# Tuning a nanobody against a cation diffusion facilitator

A proline marks this binding site, its rigid ring set in a loop just past the end of a helix, with a histidine beside it and charged side chains nearby. It belongs to the target, a cation diffusion facilitator family transporter from Rhodospirillales, whose sequence here may represent just one domain. The binder was a nanobody of 121 residues.

Target sequence: MRSLGVLMDRELPDSERKRVREVVLSHPEARGLHDLRTRSTGTGEHIEFHLELDPDLTLARAHDITDDIEQHLRAAFPTAEFTIHQEPAGLEDERLDHRLRR

Starting nanobody: QVQLVESGGGLVQAGGSLRLSCAASGYTDGIIAMGWFRQAPGKEREGVAAMWLLYDYTLYADSVKGRFTISRDKGKNTVYLQMDSLKPEDTATYYCAAEVIDDSDGKSVQWGQGTQVTVSS

In silico complex, binder last:
């Protein structure tokens, strides 16, 4: 008989995963997001992803951008824990905001 | 899926003002930014102003800073471009644009049909 614990390895619903993407990608400096992993825990959510940023940013600027995104994520998911991996854009990504900045 | 309708264009004398409006309809939940571009005959389309809706950031082209102001109605997908101290160089077709995300992390730009602004000297 399988335990419920073994059967409870699940992602958040698609609508909540979409909301995470919306908050992250709504930041003008967010170049992209990939490897979004989510799961429901007993007390909240665990949300992890790779945030793609301009490789020429200073460390301080990258930190400020990530903090701003995390603050908006905490407002949307107050009980969640976040793990955000900064990653340089341009290796795997199209320049999605290019049209608005030209 | 998103439809953008511009209004407010016209003919104005140099030094005058115009206010452009852009109303978004259809699937508006994925709109993350709205803005204005312009294109004069024989030139490439260029960015004028943009606003990121969740984070409240704005960006202006250097040529319009201090003269143009982008704004929006809270709770609505309508943005405005207030254009003051207009110059003949501002003559162009002005396009509303919306940056939209879809279910697969894709971003795309949706365009309006444009409204003509003509500034006479």
């Amino acid at each position: 008989m399988r335990s419920l614990g073994v059967l409870m390895d699940r992602e958040l619903p698609d609508s909540e995963r979409k909301r995470v993407r919306e908050v992250v990608l709504s930041h003008p400096e967010a170049r992209g997001l990939h490897d979004l992993r989510t799961r429901s825990t007993g007390t909240g959510e665990h949300i992890e992803f790779h945030l793609e940023l301009d490789p020429d940013l200073t460390l301080a600027r990258a930190h400020d951008i990530t903090d701003d995104i995390e603050q908006h994520l905490r407002a949307a998911f107050p009980t969640a824990e976040f793990t955000i991996h900064q990653e340089p854009a341009g290796l795997e990504d199209e320049r999605l905001d290019h049209r608005l900045r030209r | 899926q998103v439809q953008l309708v511009e209004s407010g264009g016209g003919l104005v004398q140099a030094g005058g003002s115009l206010r452009l409006s852009c109303a978004a309809s259809g699937y508006t939940d994925g709109i993350i930014a709205m803005g204005w571009f312009r294109q004069a005959p024989g030139k490439e389309r260029e960015g004028v102003a943009a606003m990121w809706l969740l984070y409240d950031y704005t960006l202006y082209a250097d040529s319009v800073k201090g003269r143009f102001t982008i704004s929006r109605d809270k709770g609505k997908n309508t943005v405005y471009l207030q254009m003051d101290s207009l110059k003949p160089e501002d003559t162009a077709t002005y396009y509303c644009a919306a940056e939209v995300i879809d279910d697969s992390d894709g971003k795309s730009v949706q365009w309006g049909q444009g409204t003509q602004v003509t500034v006479s000297s």

Residues are numbered sequentially along each chain, not by an antibody scheme. However plausible, the structures and binding effects described here were computed, not measured.

In the starting model, that proline, target P28, lay against W52 and Y57 of the nanobody's CDR2. CDR3 met the preceding helix at target K18, R21, E22 and L25, while framework F37 touched target R99 and L100. Each mutant was built on the running best and compared with it. All mutations are in the binder.

## 1. I101→M

Binder I101, in CDR3, rested against target E22 and L25. Computational scoring placed I101→M level with the running best, and isoleucine stayed.

Methionine kept the L25 contact but lost E22. Both side chains are nonpolar and similar in size, so covering the leucine may have been sufficient.

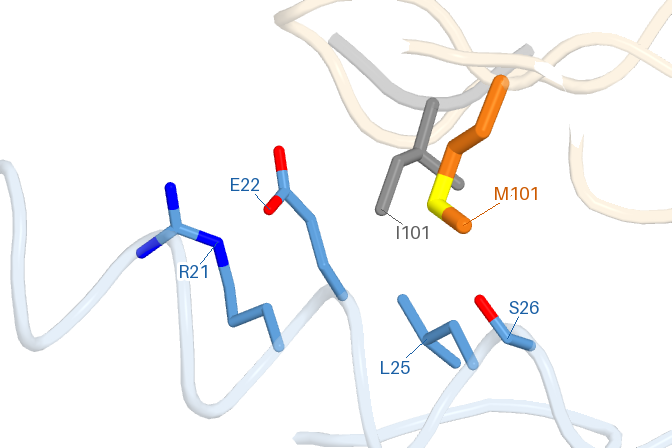
I101→M beside target R21, E22, L25 and S26, with the old side chain gray, the new one orange and target residues blue. Each close-up shows one of several predicted models, with close polar atoms joined by dashes; only those that persist from model to model count as bonds in the text.

## 2. Y55→W and K107→W

In CDR2, Y55 hydrogen-bonded to the backbone of target V23 and nestled among S26, H27, D68, I69 and H72. In CDR3, K107 hydrogen-bonded to the backbone of target L25 and touched L25 and L96. The double mutant was predicted to be a far weaker binder and was dropped.

It could not be placed reliably on the target. Tryptophan is bulkier than either original residue and might have disrupted either backbone hydrogen bond.

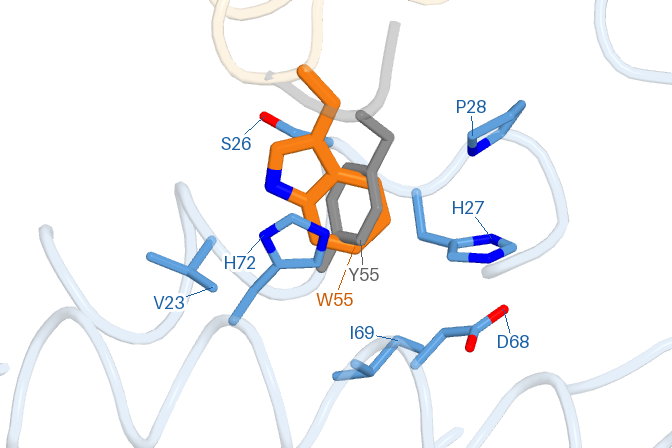
Y55→W among target V23, S26, H27, P28, D68, I69 and H72.

## 3. I32→V

CDR1 residue I32 leaned on target S26. Applied to this binder, I32→V yielded a tighter predicted complex, which became the running best.

Valine, one carbon smaller, still touched S26. Elsewhere, binder D29 gained a salt bridge to target K18, and binder D105 gained packing and a backbone-to-backbone hydrogen bond with target L33. Binder L54 lost target H72, and binder Y57 lost target H27. The smaller side chain probably let the nanobody settle a little differently.

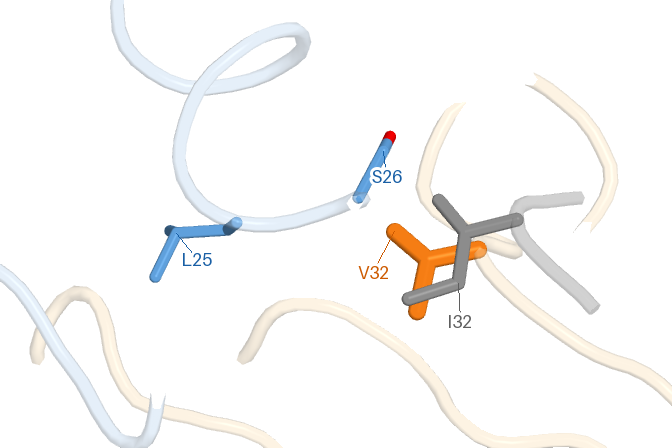
I32→V next to target L25 and S26.

## 4. L54→E and G106→L

CDR2 residue L54 covered target V23 and S26, while G106 in CDR3 only grazed target L25, R31 and G32. Put simply, the pair was expected to make the binder stick far less tightly, and it was discarded.

No dependable binding pose emerged. Glutamate may have been a poor partner for nonpolar V23, especially near acidic target E22, but the leucine at binder position 106 could also have contributed.

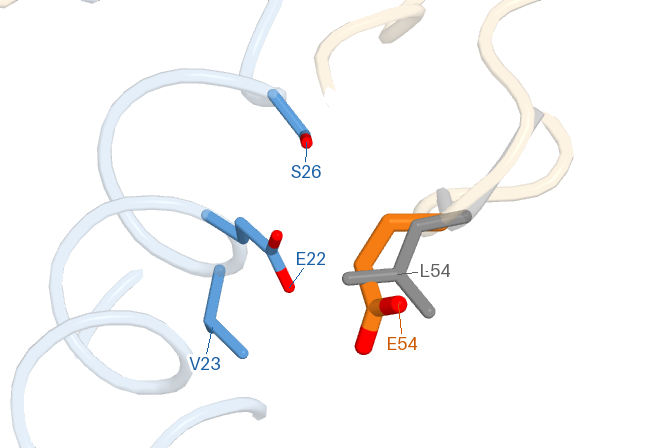
L54→E near target E22, V23 and S26.

## 5. L54→I, Y55→E and E99→D

Binder L54 and Y55 sat together over target V23 and S26. In CDR3, E99 touched target L96 and hydrogen-bonded to its backbone, close to the like charge of target D97. The modelled grip of this triple mutant loosened sharply, so the running best stood.

Its position on the target was uncertain. Glutamate in place of Y55 removed a ring and could have brought negative charge toward target D68, while the shorter aspartate might not have reached L96. The three effects could not be separated.

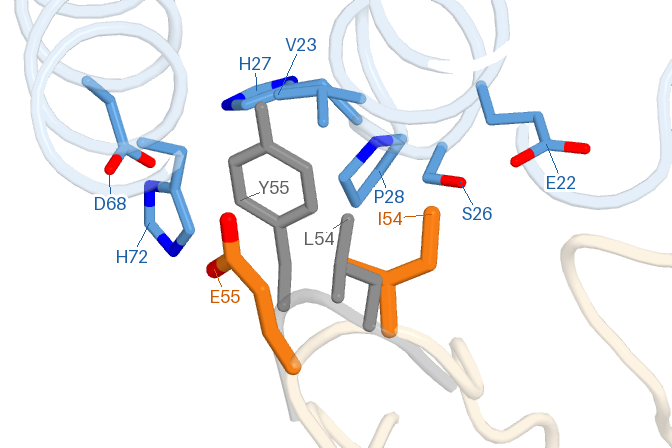
Y55→E and L54→I, overlaid on the earlier pose, with target E22, V23, S26, H27, P28, D68 and H72.

## 6. S104→L and D105→Y

In CDR3, S104 brushed target L33. D105 packed against target R21 and L33, forming a salt bridge with the first and a backbone hydrogen bond with the second. Relative to the running best, the mutant was predicted to bind worse and was not kept.

Neither new residue held a steady target contact. Binder D29 also lost its salt bridge to target K18, although binder Y27 gained a hydrogen bond there. Losing two charge pairs probably cost more than the added bulk could repay.

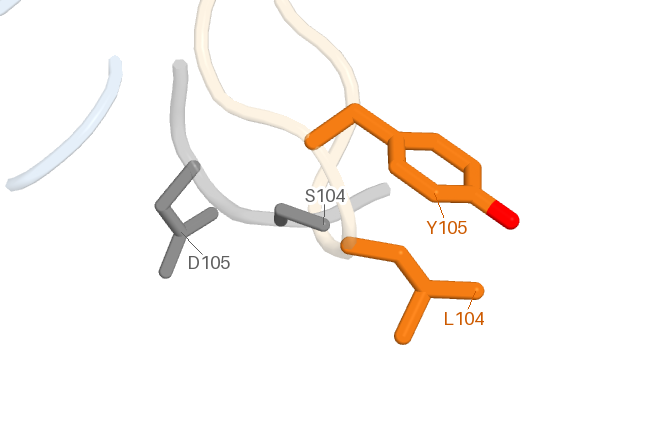
D105→Y and S104→L, with the old binder overlaid on the new pose and no target residue close enough to draw.

## 7. V109→I

CDR3 residue V109 lay against target R95 and L96. Scoring put the predicted binding of V109→I on a par with the running best, and valine remained.

Isoleucine preserved both contacts and also reached target E94. There was apparently room for another carbon, but little reward for placing it against a charged loop residue.

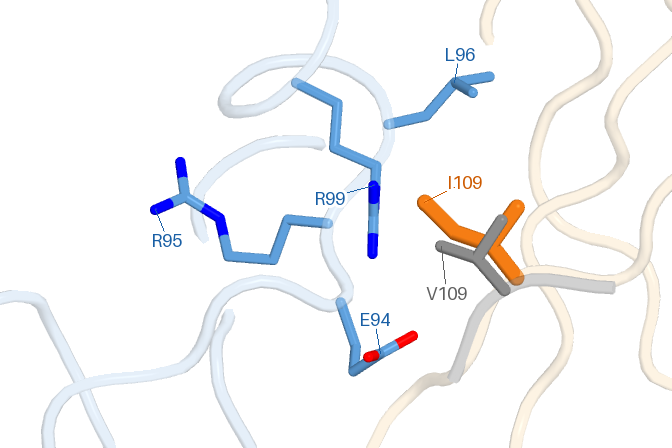
V109→I beside target E94, R95, L96 and R99.

## 8. Y55→S and A97→W

Binder Y55 bridged the target helices carrying V23 and D68, while A97, at the base of CDR3, scarcely reached target L96. As a variant of the running best, this mutant was a much weaker binder in the prediction and was set aside.

The model gave it no trustworthy placement. Serine has a hydroxyl but lacks tyrosine's reach and packing surface, and tryptophan may have crowded a space suited to alanine.

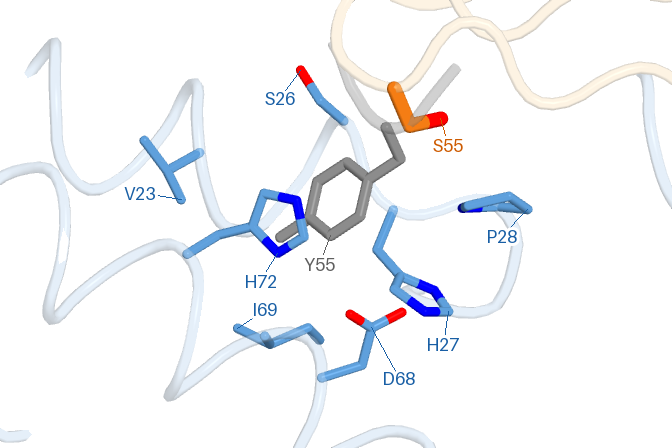
Y55→S, overlaid on the earlier pose, among target V23, S26, H27, P28, D68, I69 and H72.

## 9. L54→Y

Binder L54 contacted target V23 and S26. Applied alone, L54→Y yielded a looser computed complex, so leucine was retained.

Tyrosine kept both contacts and added target H72, so the contacts do not explain the decline. Its rigid ring may simply have fitted less comfortably than leucine.

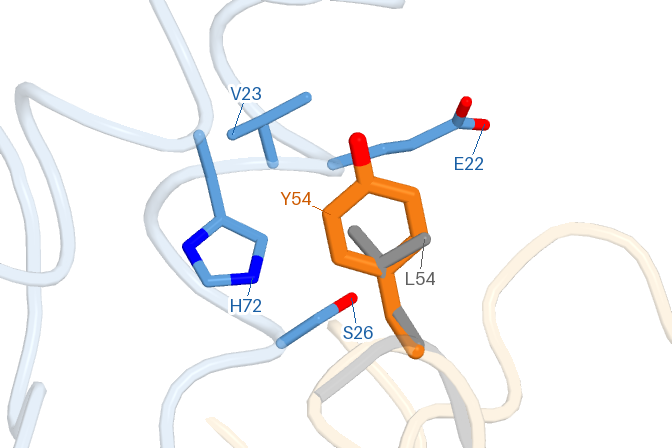
L54→Y near target E22, V23, S26 and H72.

## 10. L53→F and Y57→K

In CDR2, L53 had no lasting target contact, whereas Y57 rested on target P28 and hydrogen-bonded to D68. Put simply, the two mutations were predicted to make the binder stick more tightly, and both entered the running best.

Lysine still lay against P28 and now formed a salt bridge with D68. Its hydrocarbon stem and positive tip plausibly suited a proline beside an acid. F53 made no steady contact, but an indirect effect on the loop could not be excluded.

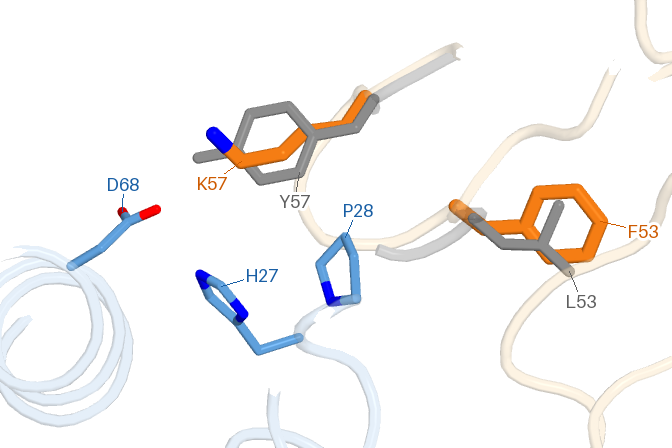
Y57→K and L53→F, shown with target H27, P28 and D68.

## 11. A33→G, S104→I and G106→R

CDR1 residue A33 had no consistent target partner. Binder S104 grazed target L33, and G106 skimmed target L25, R31 and G32. The predicted grip of the triple mutant tightened, and all three mutations were carried forward.

R106 formed a salt bridge with target E52, on a strand, while G33 and I104 only brushed target L96 and L33, respectively. The new charge pair was the likeliest explanation, although no mutant isolated its contribution.

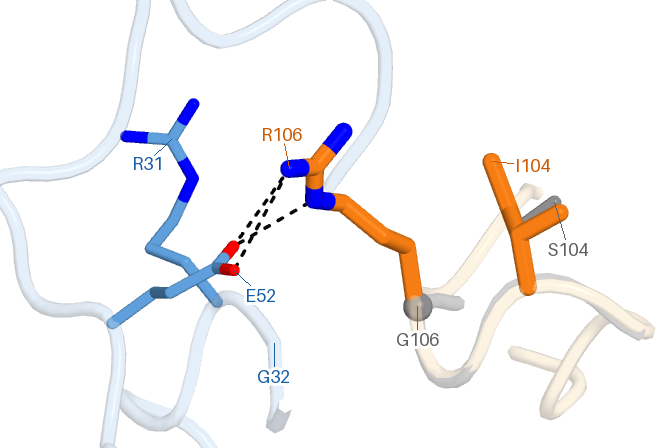
G106→R and S104→I, shown with target R31, G32 and E52.

## 12. K57→R, D103→G and I104→S

Binder K57 touched target H27 and P28 and paired with D68. CDR3 residue D103, originally paired with target K18, now had no steady partner, and I104 grazed target L33. Relative to the running best, the mutant was expected to bind worse and was rejected.

Arginine kept P28 and the D68 salt bridge but lost H27. G103 faintly touched target R21, and S104 brushed R21 and L25. Binder Y55 gained target P28, but D105 stopped packing against R21, and D29 lost both its K18 salt bridge and its unfavorable proximity to target E22. A more flexible CDR3 may have shifted the fit.

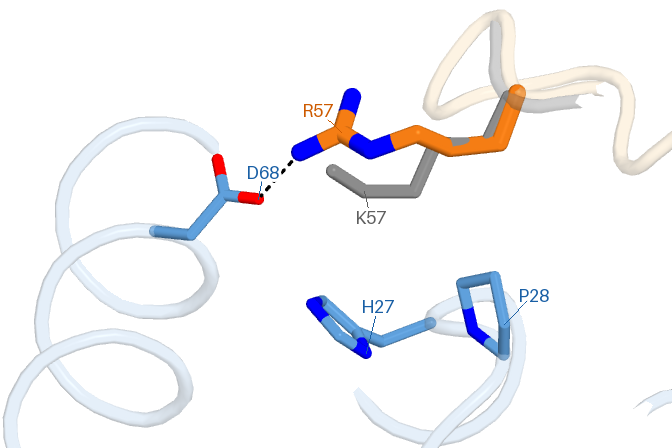
K57→R beside target H27, P28 and D68.

## 13. T58→I and S108→E

Neither T58 in CDR2 nor S108 in CDR3 held a steady target contact. Scoring left the double mutant's predicted binding about level with the running best, which was unchanged.

The replacements found no partners either, which probably explained why added bulk and charge mattered so little.

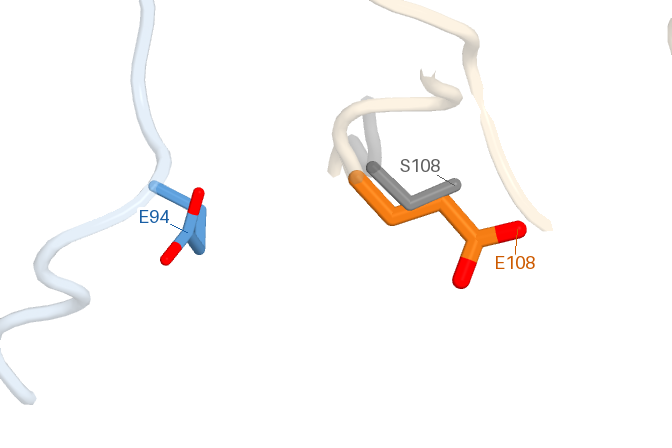
S108→E near target E94.

## 14. Y55→S and D105→L

Binder Y55 still hydrogen-bonded to the backbone of target V23, and D105 engaged target R21 and L33. This variant was computed to be a far weaker binder and was not adopted.

No convincing complex was found. Serine could not be expected to fill the tyrosine's space, and leucine could not form a salt bridge, so two attachment points may have weakened together.

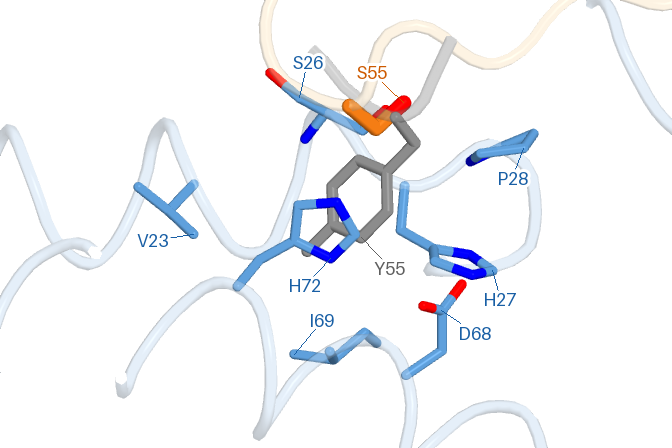
Y55→S among target V23, S26, H27, P28, D68, I69 and H72.

## 15. R106→K

Binder R106 formed a salt bridge with target E52. R106→K yielded a binder predicted to be equivalent to the running best, and arginine stayed.

Lysine made the same salt bridge, suggesting that a long, positive side chain mattered more than the shape of its tip.

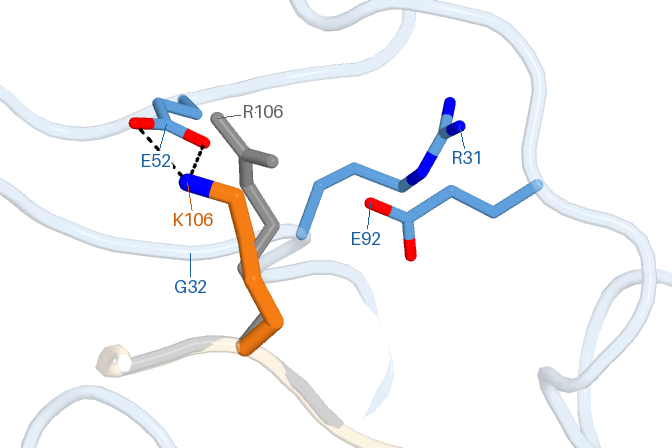
R106→K with target R31, G32, E52 and E92.

## 16. D29→F and Y55→H

In CDR1, D29 paired with target K18 while lying near the like charge of E22. Binder Y55 held the V23 backbone and touched target S26, H27, D68, I69 and H72. Put simply, the mutant was predicted to stick far less tightly, and neither mutation was kept.

Its pose could not be established. Histidine is aromatic but shorter than tyrosine and may have missed the backbone, while phenylalanine removed the charge needed for the K18 salt bridge.

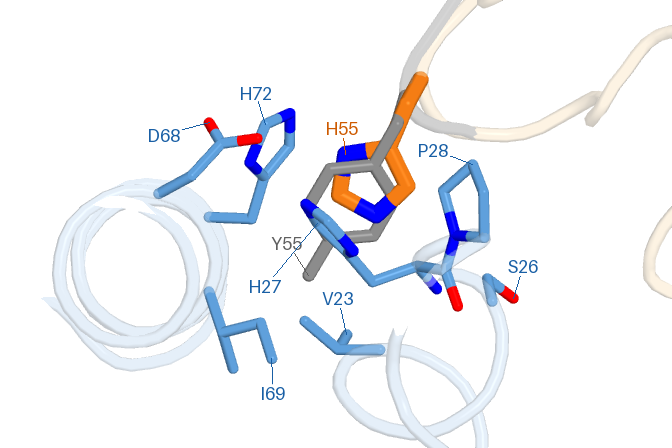
Y55→H among target V23, S26, H27, P28, D68, I69 and H72.

## What the target wants from a binder

The overall best was mutant 11, carrying I32→V, A33→G, L53→F, Y57→K, S104→I and G106→R. It was predicted to bind far better than the starting nanobody, with a confidently modelled interface.

Final nanobody: QVQLVESGGGLVQAGGSLRLSCAASGYTDGIVGMGWFRQAPGKEREGVAAMWFLYDKTLYADSVKGRFTISRDKGKNTVYLQMDSLKPEDTATYYCAAEVIDDIDRKSVQWGQGTQVTVSS

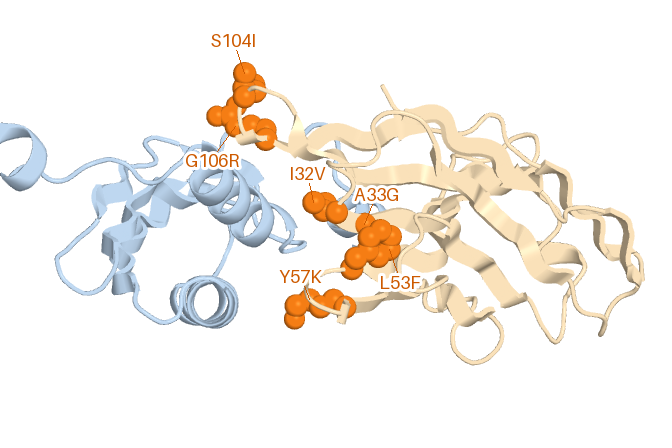
The whole final complex, with the target pale blue, the binder pale orange and side chains that differ from the start as orange spheres.

The predictions favored tyrosine at binder position 55, reaching the backbone of target V23 and packing between two helices. Every mutant lacking it fared far worse, though each carried other mutations too. Around it, they favored modest nonpolar residues against target V23 and S26: leucine over tyrosine at binder position 54, and valine over isoleucine at 32.

The favored designs also matched the target's charges, with binder K57 against D68, arginine or lysine at binder position 106 against E52, and binder D29 and D105 against K18 and R21. Binder W52 covered target P28, I101 and K107 met target L25, and F37, A50, L59, E99, V109 and W111 engaged the target stretch from E94 to L100, although most of these were never varied.

Conservative swaps at binder positions 101 and 109 were neutral in the predictions, as were changes at the noncontacting positions 58 and 108. The computed results argued against replacing Y55, trading paired charges for hydrophobic bulk, and assuming that an extra contact means tighter binding.